A phenylalanine sits in the middle of this binding site, on an exposed strand that runs beside a patch of helical leucines. The target is an addiction module toxin of the RelE/StbE family, from Thermodesulfobacteriota.

Target sequence: MYALRFSTAALKALRKASPDVAGRIRTKLDELAQDPFAAPNVKKLTNHPGYRLRVGDWRVLYLIQQEEVVIQVVEIGQRKEVYR

Starting minibinder, 75 residues: EDTIQMSPETDKNGNLISATLPAKRPRLEEVIFDFRITKEAAELVGFALRLFLPGYDVKVEKLGKNKYRVTLTRK

Computed backbone of the complex, before any changes:
């Protein structure tokens, strides 16, 4: 079972999400932490060491640190946040 | 394991860089952390704990300049 490590930016984004959305992301991250290699709705990123988990319009970017048994959550955001 | 490990990583000024939450749900009735962190960092840590440990009430108290106590009490 993996521990979850959050960047400050990821926590701030999660706090900005509605309580309902934040709860959905929490549930998916808990599932991810139990078995990161069997989780649904994830994509290994091309030309990047990380992964993307989708939750509705939100995406969660993370790294799997196998030696430390930690999932590093780098960024959480909506697709529209890429738009200026 | 009944121990909660909570690890805020901060810069020299107590601003939060990252926070690591434990993988296992704790079974303790009360857990107290004293951190040398800013108010904003304490609020973020409290938020994360409330979200990921819904079986606990989370209290964040200022003890002084850049010194905060986070108390988890089992519901």
């Amino acid at each position: 079972m993996y521990a979850l490590r959050f960047s400050t930016a990821a926590l701030k984004a999660l706090r900005k999400a509605s309580p309902d959305v934040a709860g959905r992301i929490r549930t998916k991250l808990d599932e991810l932490a139990q078995d990161p290699f069997a989780a649904p709705n994830v994509k290994k990123l091309t030309n990047h060491p990380g992964y993307r988990l989708r939750v509705g319009d939100w995406r969660v970017l993370y790294l799997i640190q196998q030696e430390e048994v930690v999932i590093q959550v780098v960024e959480i955001g909506q697709r529209k946040e890429v738009y200026r | 394991e009944d121990t909660i490990q909570m690890s805020p990583e901060t810069d020299k000024n107590g601003n939060l860089i990252s926070a690591t939450l434990p993988a296992k749900r704790p079974r303790l009735e009360e857990v107290i952390f004293d951190f040398r962190i800013t108010k904003e960092a304490a609020e973020l840590v409290g938020f994360a704990l409330r979200l990921f440990l819904p079986g606990y009430d989370v209290k964040v108290e200022k003890l002084g300049k850049n010194k905060y106590r986070v108390t988890l009490t089992r519901k």

In the starting model, the binder's second strand paired with the target's backbone from L4 to T8, including that phenylalanine, F6. Its first helix lay against the target's helices. Each mutant was made from the best design so far, called the reference, and compared with it. All structures and outcomes here came from computation, and none was measured at the bench.

## Mutant 1: A23Y and L51H

The binder's A23, on the pairing strand, touched target M1 and A3, while its helical L51 rested against target L14, A22 and R26. In the A23Y/L51H variant, the predicted bond with the target was about as strong as in the reference.

Y23 shifted to target Y2 and A3. H51 kept the leucine's partners and hydrogen-bonded to the backbone of target A22, so a ring seemed able to fill the same space. Neither replacement was kept.

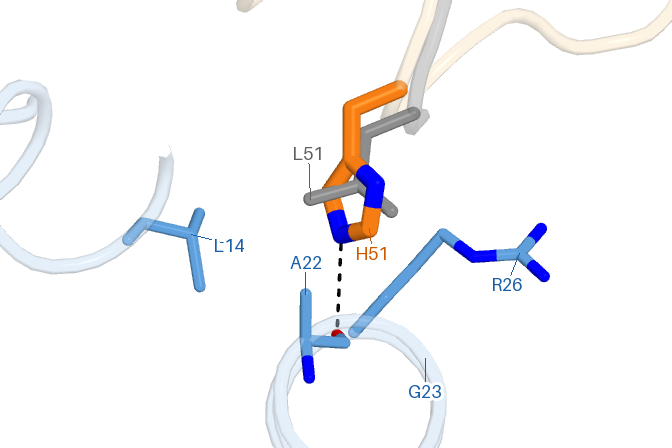
L51H, with the old side chain in gray, the new one in orange, and target L14, A22, G23 and R26 in blue. In every panel, a dashed line is a polar contact in that particular model; the text goes by what most predictions agree on, which may be fewer bonds.

## Mutant 2: L21M and F52W

The binder's L21 paired with the backbone of target L4 and touched F6, and its F52 nestled among target L4, F6, R26 and L29. With L21M and F52W, the binder was predicted to grip the target about the same.

M21 preserved the leucine's contacts. W52 traded target L29 for L14 and hydrogen-bonded to D30, while binder T20 lost contact with target R5. Gains and losses may have cancelled, and the reference stood.

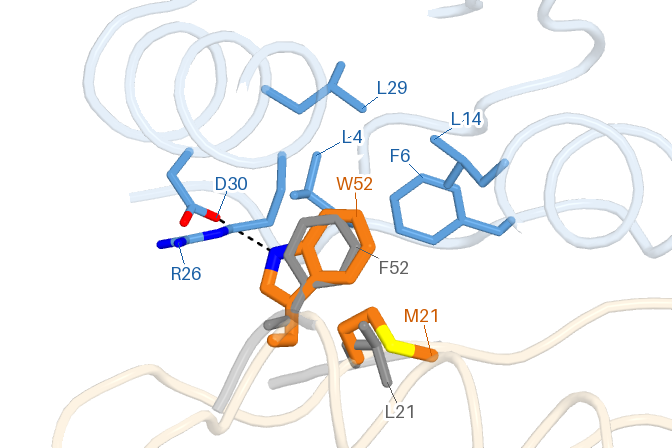
F52W and L21M beside target L4, F6, L14, R26, L29 and D30.

## Mutant 3: I17N and T20D

On the binder's strand, I17 held target T8 through backbone hydrogen bonds, and T20 touched and hydrogen-bonded to target R5. Introducing I17N and T20D brought a large decline in predicted binding.

N17 kept the backbone bonds and D20 formed a salt bridge with R5, so the contacts did not explain the drop. Asparagine and aspartate favor strands less than isoleucine and threonine do, which may have mattered in this discarded pair.

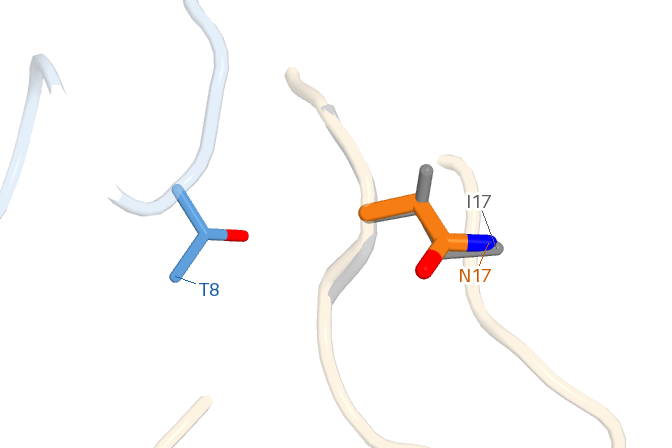
I17N next to target T8.

## Mutant 4: E40D

E40, on the binder's helix, formed a salt bridge with target K12. E40D was expected to leave the strength of the complex essentially unchanged.

The shorter aspartate had no lasting contact with the target, while binder A48 settled against target L11. The bridge probably contributed little, as is common where water competes for charged groups. The reference kept E40.

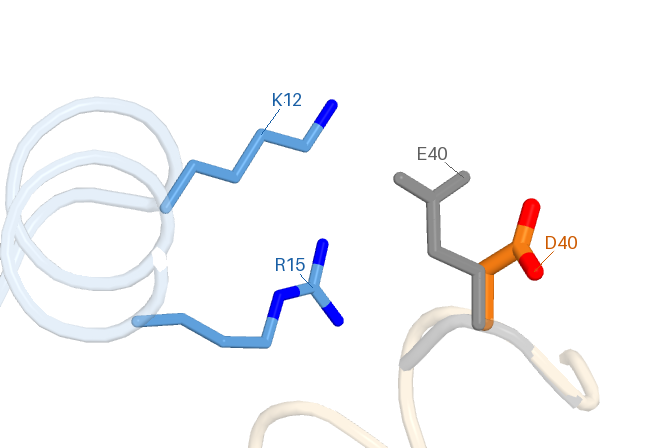
E40D near target K12 and R15.

## Mutant 5: L16M

L16, in the loop before the binder's pairing strand, hydrogen-bonded through its backbone to target T8. When L16M was made, computed binding went down.

M16 retained that bond, and binder A48 gained contact with target L11, so no lost contact accounted for the result. Leucine may have supported the loop better than the more flexible methionine, and it stayed.

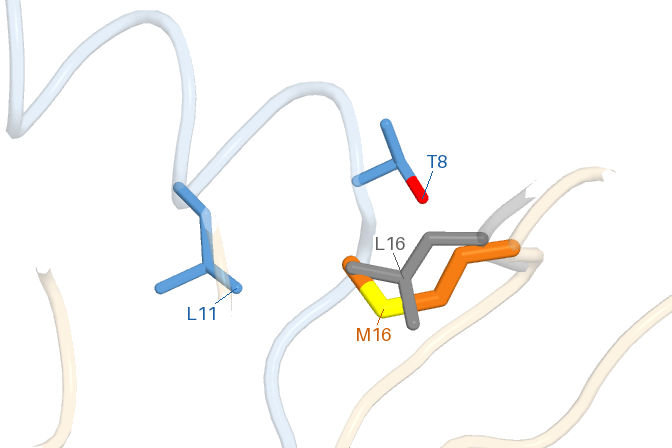
L16M alongside target T8 and L11.

## Mutant 6: A23L and K24V

Toward the end of the binder's strand, A23 lay against target M1 and A3, and K24 only grazed M1. Carrying A23L and K24V, the binder was predicted to bind like the reference.

L23 touched M1 alone, and V24 had no consistent partner. Extra hydrophobic bulk apparently found little to cover from these positions, and neither replacement went forward.

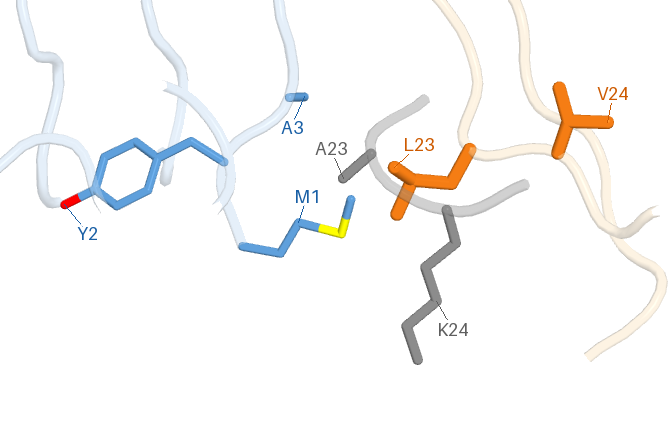
A23L and K24V with target M1, Y2 and A3.

## Mutant 7: A19R and E40D

The binder's A19 paired with the backbone of target F6 in mid-strand, and its E40 bridged to target K12. In the A19R/E40D variant, the modelled bond with the target was far weaker than in the reference.

D40 kept the bridge, but R19 lost the F6 pairing and touched target A3 instead. Hydrogen bonds from binder I17 to target T8 and binder T20 to target R5 also vanished. Since E40D alone had been neutral, the bulky arginine probably disrupted the strand pairing. Both replacements were dropped.

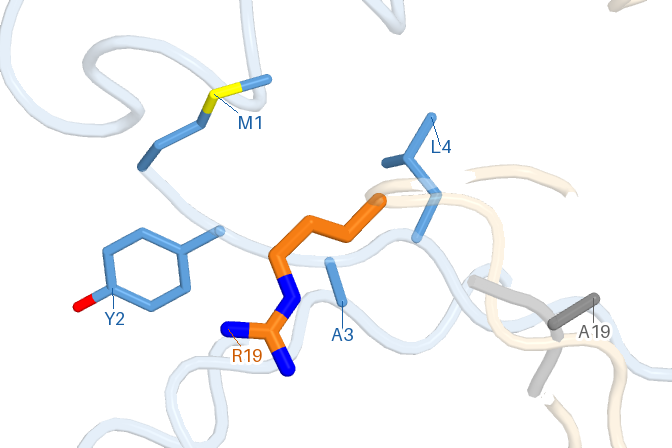
A19R near target M1, Y2, A3 and L4, with the old binder laid onto the new pose.

## Mutant 8: T20V and L51S

The binder's T20 hydrogen-bonded to target R5, and its L51 covered target L14, A22 and R26. With T20V and L51S, the binder had a worse predicted grip, so the reference stood.

V20 still leaned on R5, without the hydrogen bond. S51 made only a backbone hydrogen bond to R26, and binder F52 slipped off target L29. Lost hydrophobic packing was a plausible cause, though this mutant could not separate the replacements.

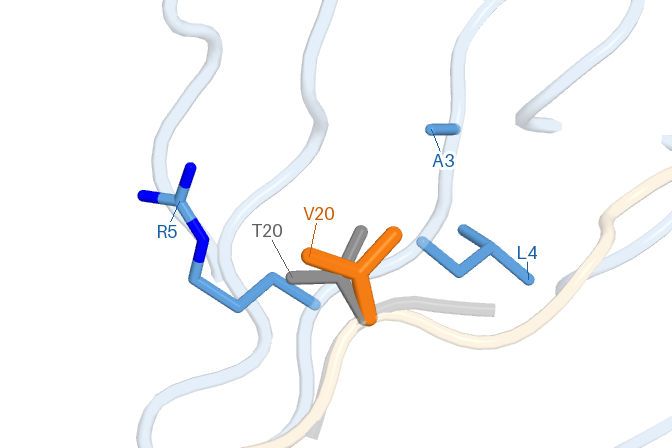
T20V opposite target A3, L4 and R5.

## Mutant 9: L21F

The binder's L21 met target L4 with its backbone and F6 with its side chain. L21F was expected to leave the complex about as stable as before.

F21 made the same contacts, suggesting that the larger ring found no useful extra surface. It was not adopted.

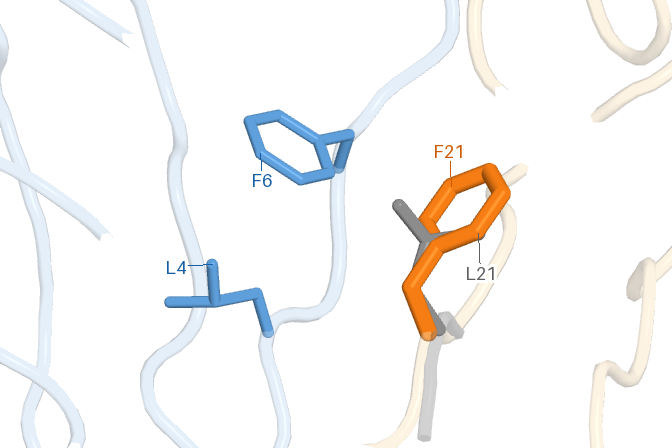
L21F beside target L4 and F6.

## Mutant 10: L16A

The binder's loop residue L16 reached target T8 through a backbone hydrogen bond. Introducing L16A gave a steep decline in computed binding.

The bond survived, and binder A48 gained contact with target L11, again leaving no explanation in the contacts. With methionine worse and alanine far worse, leucine's size and shape may have helped position the loop. L16 remained.

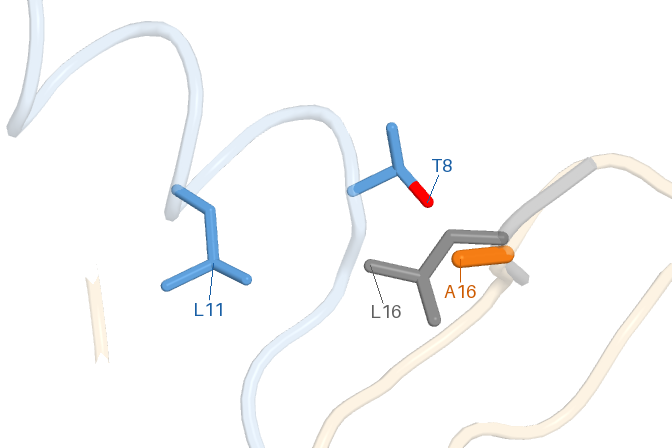
L16A near target T8 and L11.

## Mutant 11: L21I and A48L

The binder's L21 paired with target L4 and touched F6, while its helical A48 just brushed target L11. When L21I and A48L were made together, predicted binding went up, and this mutant became the reference.

L48 pressed against target F6 and L11, and binder F52 reached target D30. I21 kept the backbone pairing but left F6, and binder T20 lost its hydrogen bond to target R5. The new leucine probably filled a hydrophobic gap, although the pair alone could not establish which replacement helped.

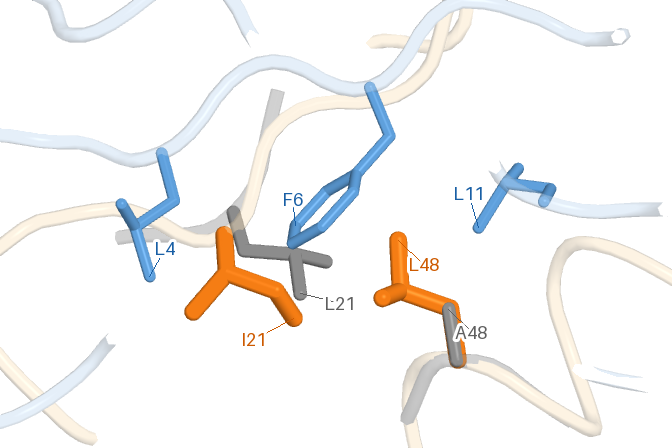
L21I and A48L around target L4, F6 and L11.

## Mutant 12: A23G and L44D

In the new reference, binder A23 touched target M1, and binder L44 spread from the helix across target L11, K12 and R15. Carrying A23G and L44D, the binder was predicted to bind worse than the reference.

D44 formed salt bridges with K12 and R15, but binder L48 lost target L11, and G23 only skimmed the target's first residues. Charge pairing may have been a poor exchange for hydrophobic cover, or glycine may have loosened the strand. Neither was kept.

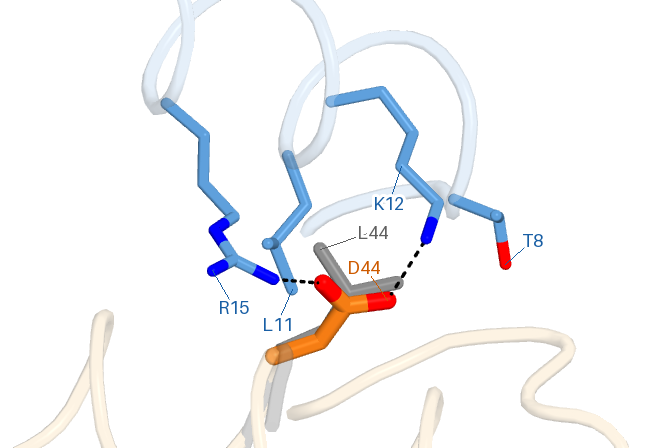
L44D among target T8, L11, K12 and R15.

## Mutant 13: P22F

P22, on the binder's strand, made only glancing contact with target A3. In the P22F variant, the predicted bond with the target was stronger than in the reference.

F22 lay across target M1, Y2 and A3, and binder T20 regained its hydrogen bond to target R5. Binder A23, R25 and L51 gave up, respectively, packing with target M1, a salt bridge to D30 and a backbone bond to R26. The ring's broad surface probably outweighed those losses, and removing proline may also have suited the strand. P22F joined the reference.

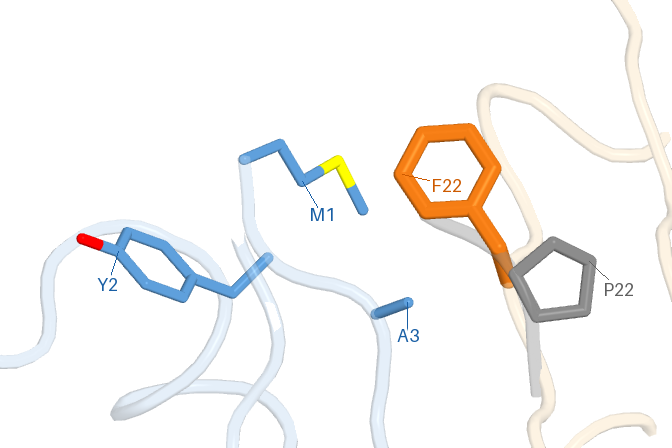
P22F with target M1, Y2 and A3.

## Mutant 14: I21L

The binder's I21 paired with the backbone of target L4. With I21L restoring the original residue, the modelled grip was about the same.

L21 kept that pairing, and binder K24 picked up target M1. This pointed to A48L as the likely source of the gain in mutant 11. The reference retained I21.

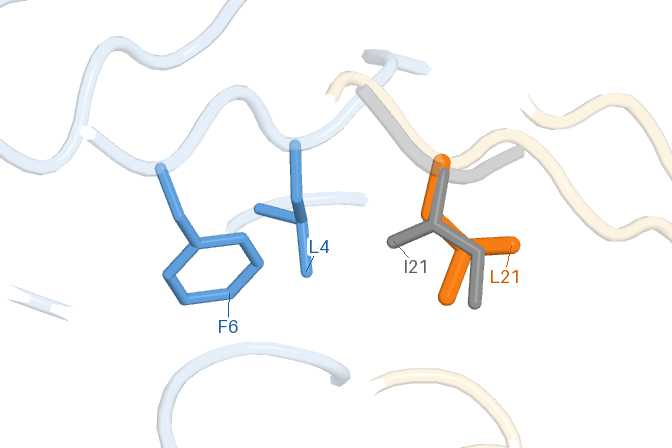
I21L next to target L4 and F6.

## Mutant 15: T20N

The binder's T20 rested against target R5 and hydrogen-bonded to it. Introducing T20N produced no real shift in predicted binding.

N20 merely brushed target A3, L4, R5 and V70, so the threonine's side-chain contacts appeared dispensable. The reference did not change.

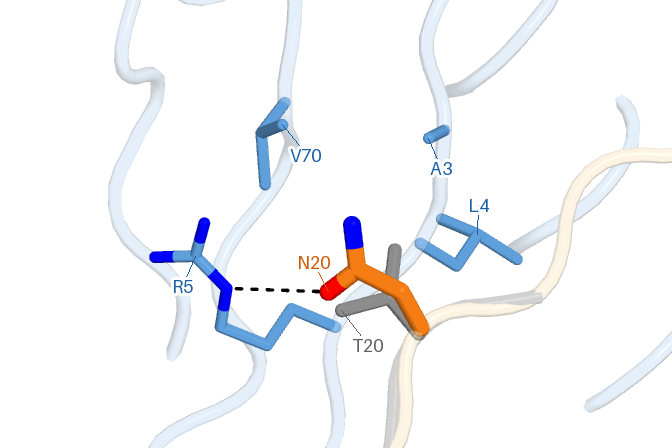
T20N near target A3, L4, R5 and V70.

## Mutant 16: A23M and L48R

The binder's A23 now scarcely reached target M1, while its L48 sat against target F6 and L11. Together, A23M and L48R were expected to weaken the complex greatly.

R48 still touched both residues and hydrogen-bonded to the backbone of target L4, while M23 stayed at the fringe. Binder F22 lost target Y2, and binder F52 lost target L29. Burying a charge among hydrophobic groups was the likelier problem, though it was not tested alone. The pair was discarded.

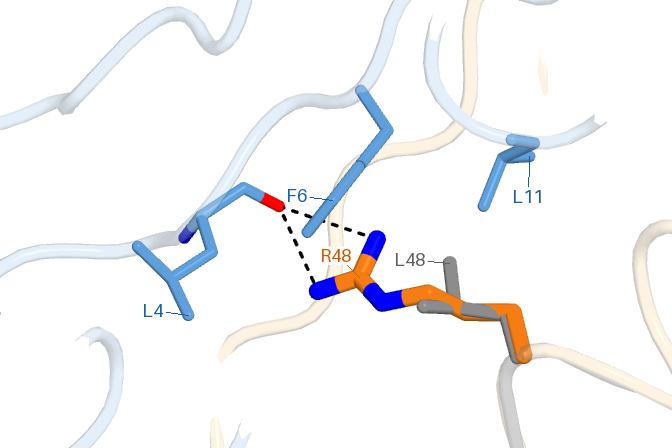
L48R beside target L4, F6 and L11.

## Mutant 17: L51A and F52V

The binder's L51 covered target L14, A22 and R26, and its F52 met target L4, F6, R26, L29 and D30. When L51A and F52V were made, computed binding went down.

A51 offered only a backbone hydrogen bond to R26, which V52 hardly reached. The smaller side chains presumably left the hydrophobic patch underfilled, and the reference kept the larger pair.

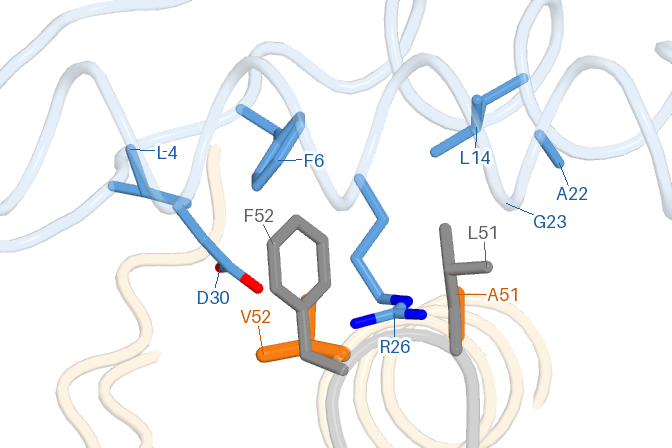
F52V and L51A facing target L4, F6, L14, A22, G23, R26 and D30.

## Mutant 18: T20V

The binder's T20 had both packing and a hydrogen bond with target R5. Carrying T20V, the binder was predicted to bind like the reference, which stayed in place.

Valine, similar in shape but lacking the hydroxyl, kept only the packing. That made L51S the likelier cause of the decline in mutant 8, although the reference had since changed.

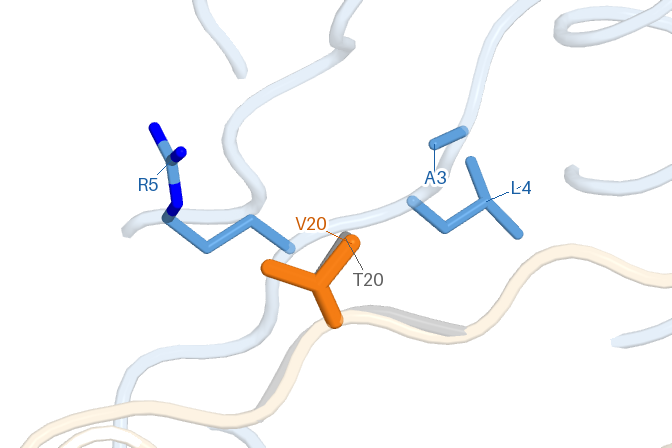
T20V alongside target A3, L4 and R5.

## Mutant 19: S18R and E40D

The binder's strand residue S18 touched target R5, and its E40 bridged to target K12. In the S18R/E40D variant, the computed bond with the target was about as strong as in the reference.

R18 stayed against R5 despite their like charges, perhaps because its tip could reach water. D40 lost the salt bridge, again at no evident cost. Neither replacement was carried forward.

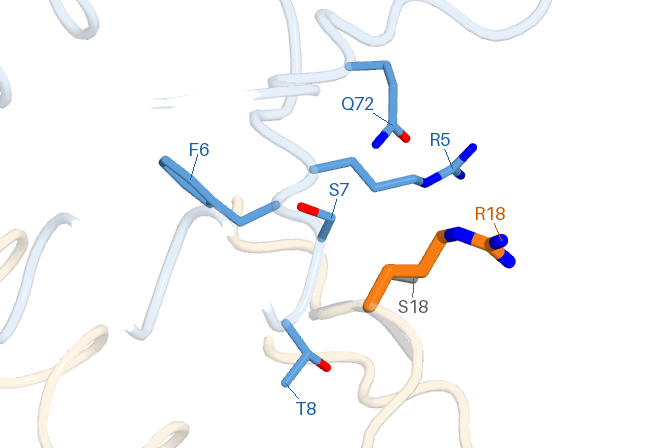
S18R near target R5, F6, S7, T8 and Q72.

## What the target wants

The best design carried L21I, P22F and A48L. Its predicted binding was far better than the starting design's, and its interface was modelled with confidence.

Final sequence: EDTIQMSPETDKNGNLISATIFAKRPRLEEVIFDFRITKEAAELVGFLLRLFLPGYDVKVEKLGKNKYRVTLTRK

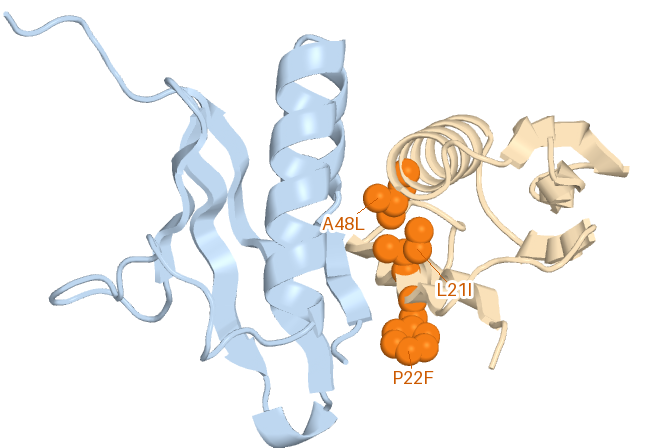
The final complex, with the target in pale blue, the binder in pale orange, and the L21I, P22F and A48L side chains as orange spheres.

The predictions favored a binder strand whose positions 17, 19 and 21 paired with the backbone of target T8, F6 and L4. Leucine did best at binder position 16, small alanine suited 19, and several hydrophobic residues served at 21. Phenylalanine at 22 added cover over target M1, Y2 and A3.

On the binder's helix, they favored large hydrophobic side chains: leucines at 44, 48 and 51 and an aromatic ring at 52, covering the target's surface around F6, L11, L14 and R26. Histidine was tolerated at 51, and binder F47 made contacts but was never varied. Polar side-chain contacts from binder positions 20 and 40 seemed to matter little.

The changes to avoid, by these predictions, were shrinking L16 and stripping bulk from 51 and 52. Paired replacements also cast doubt on arginine at 19 or 48, aspartate at 44, and I17N with T20D. Overall, the models favored intact strand pairing and well-filled hydrophobic surfaces over added salt bridges.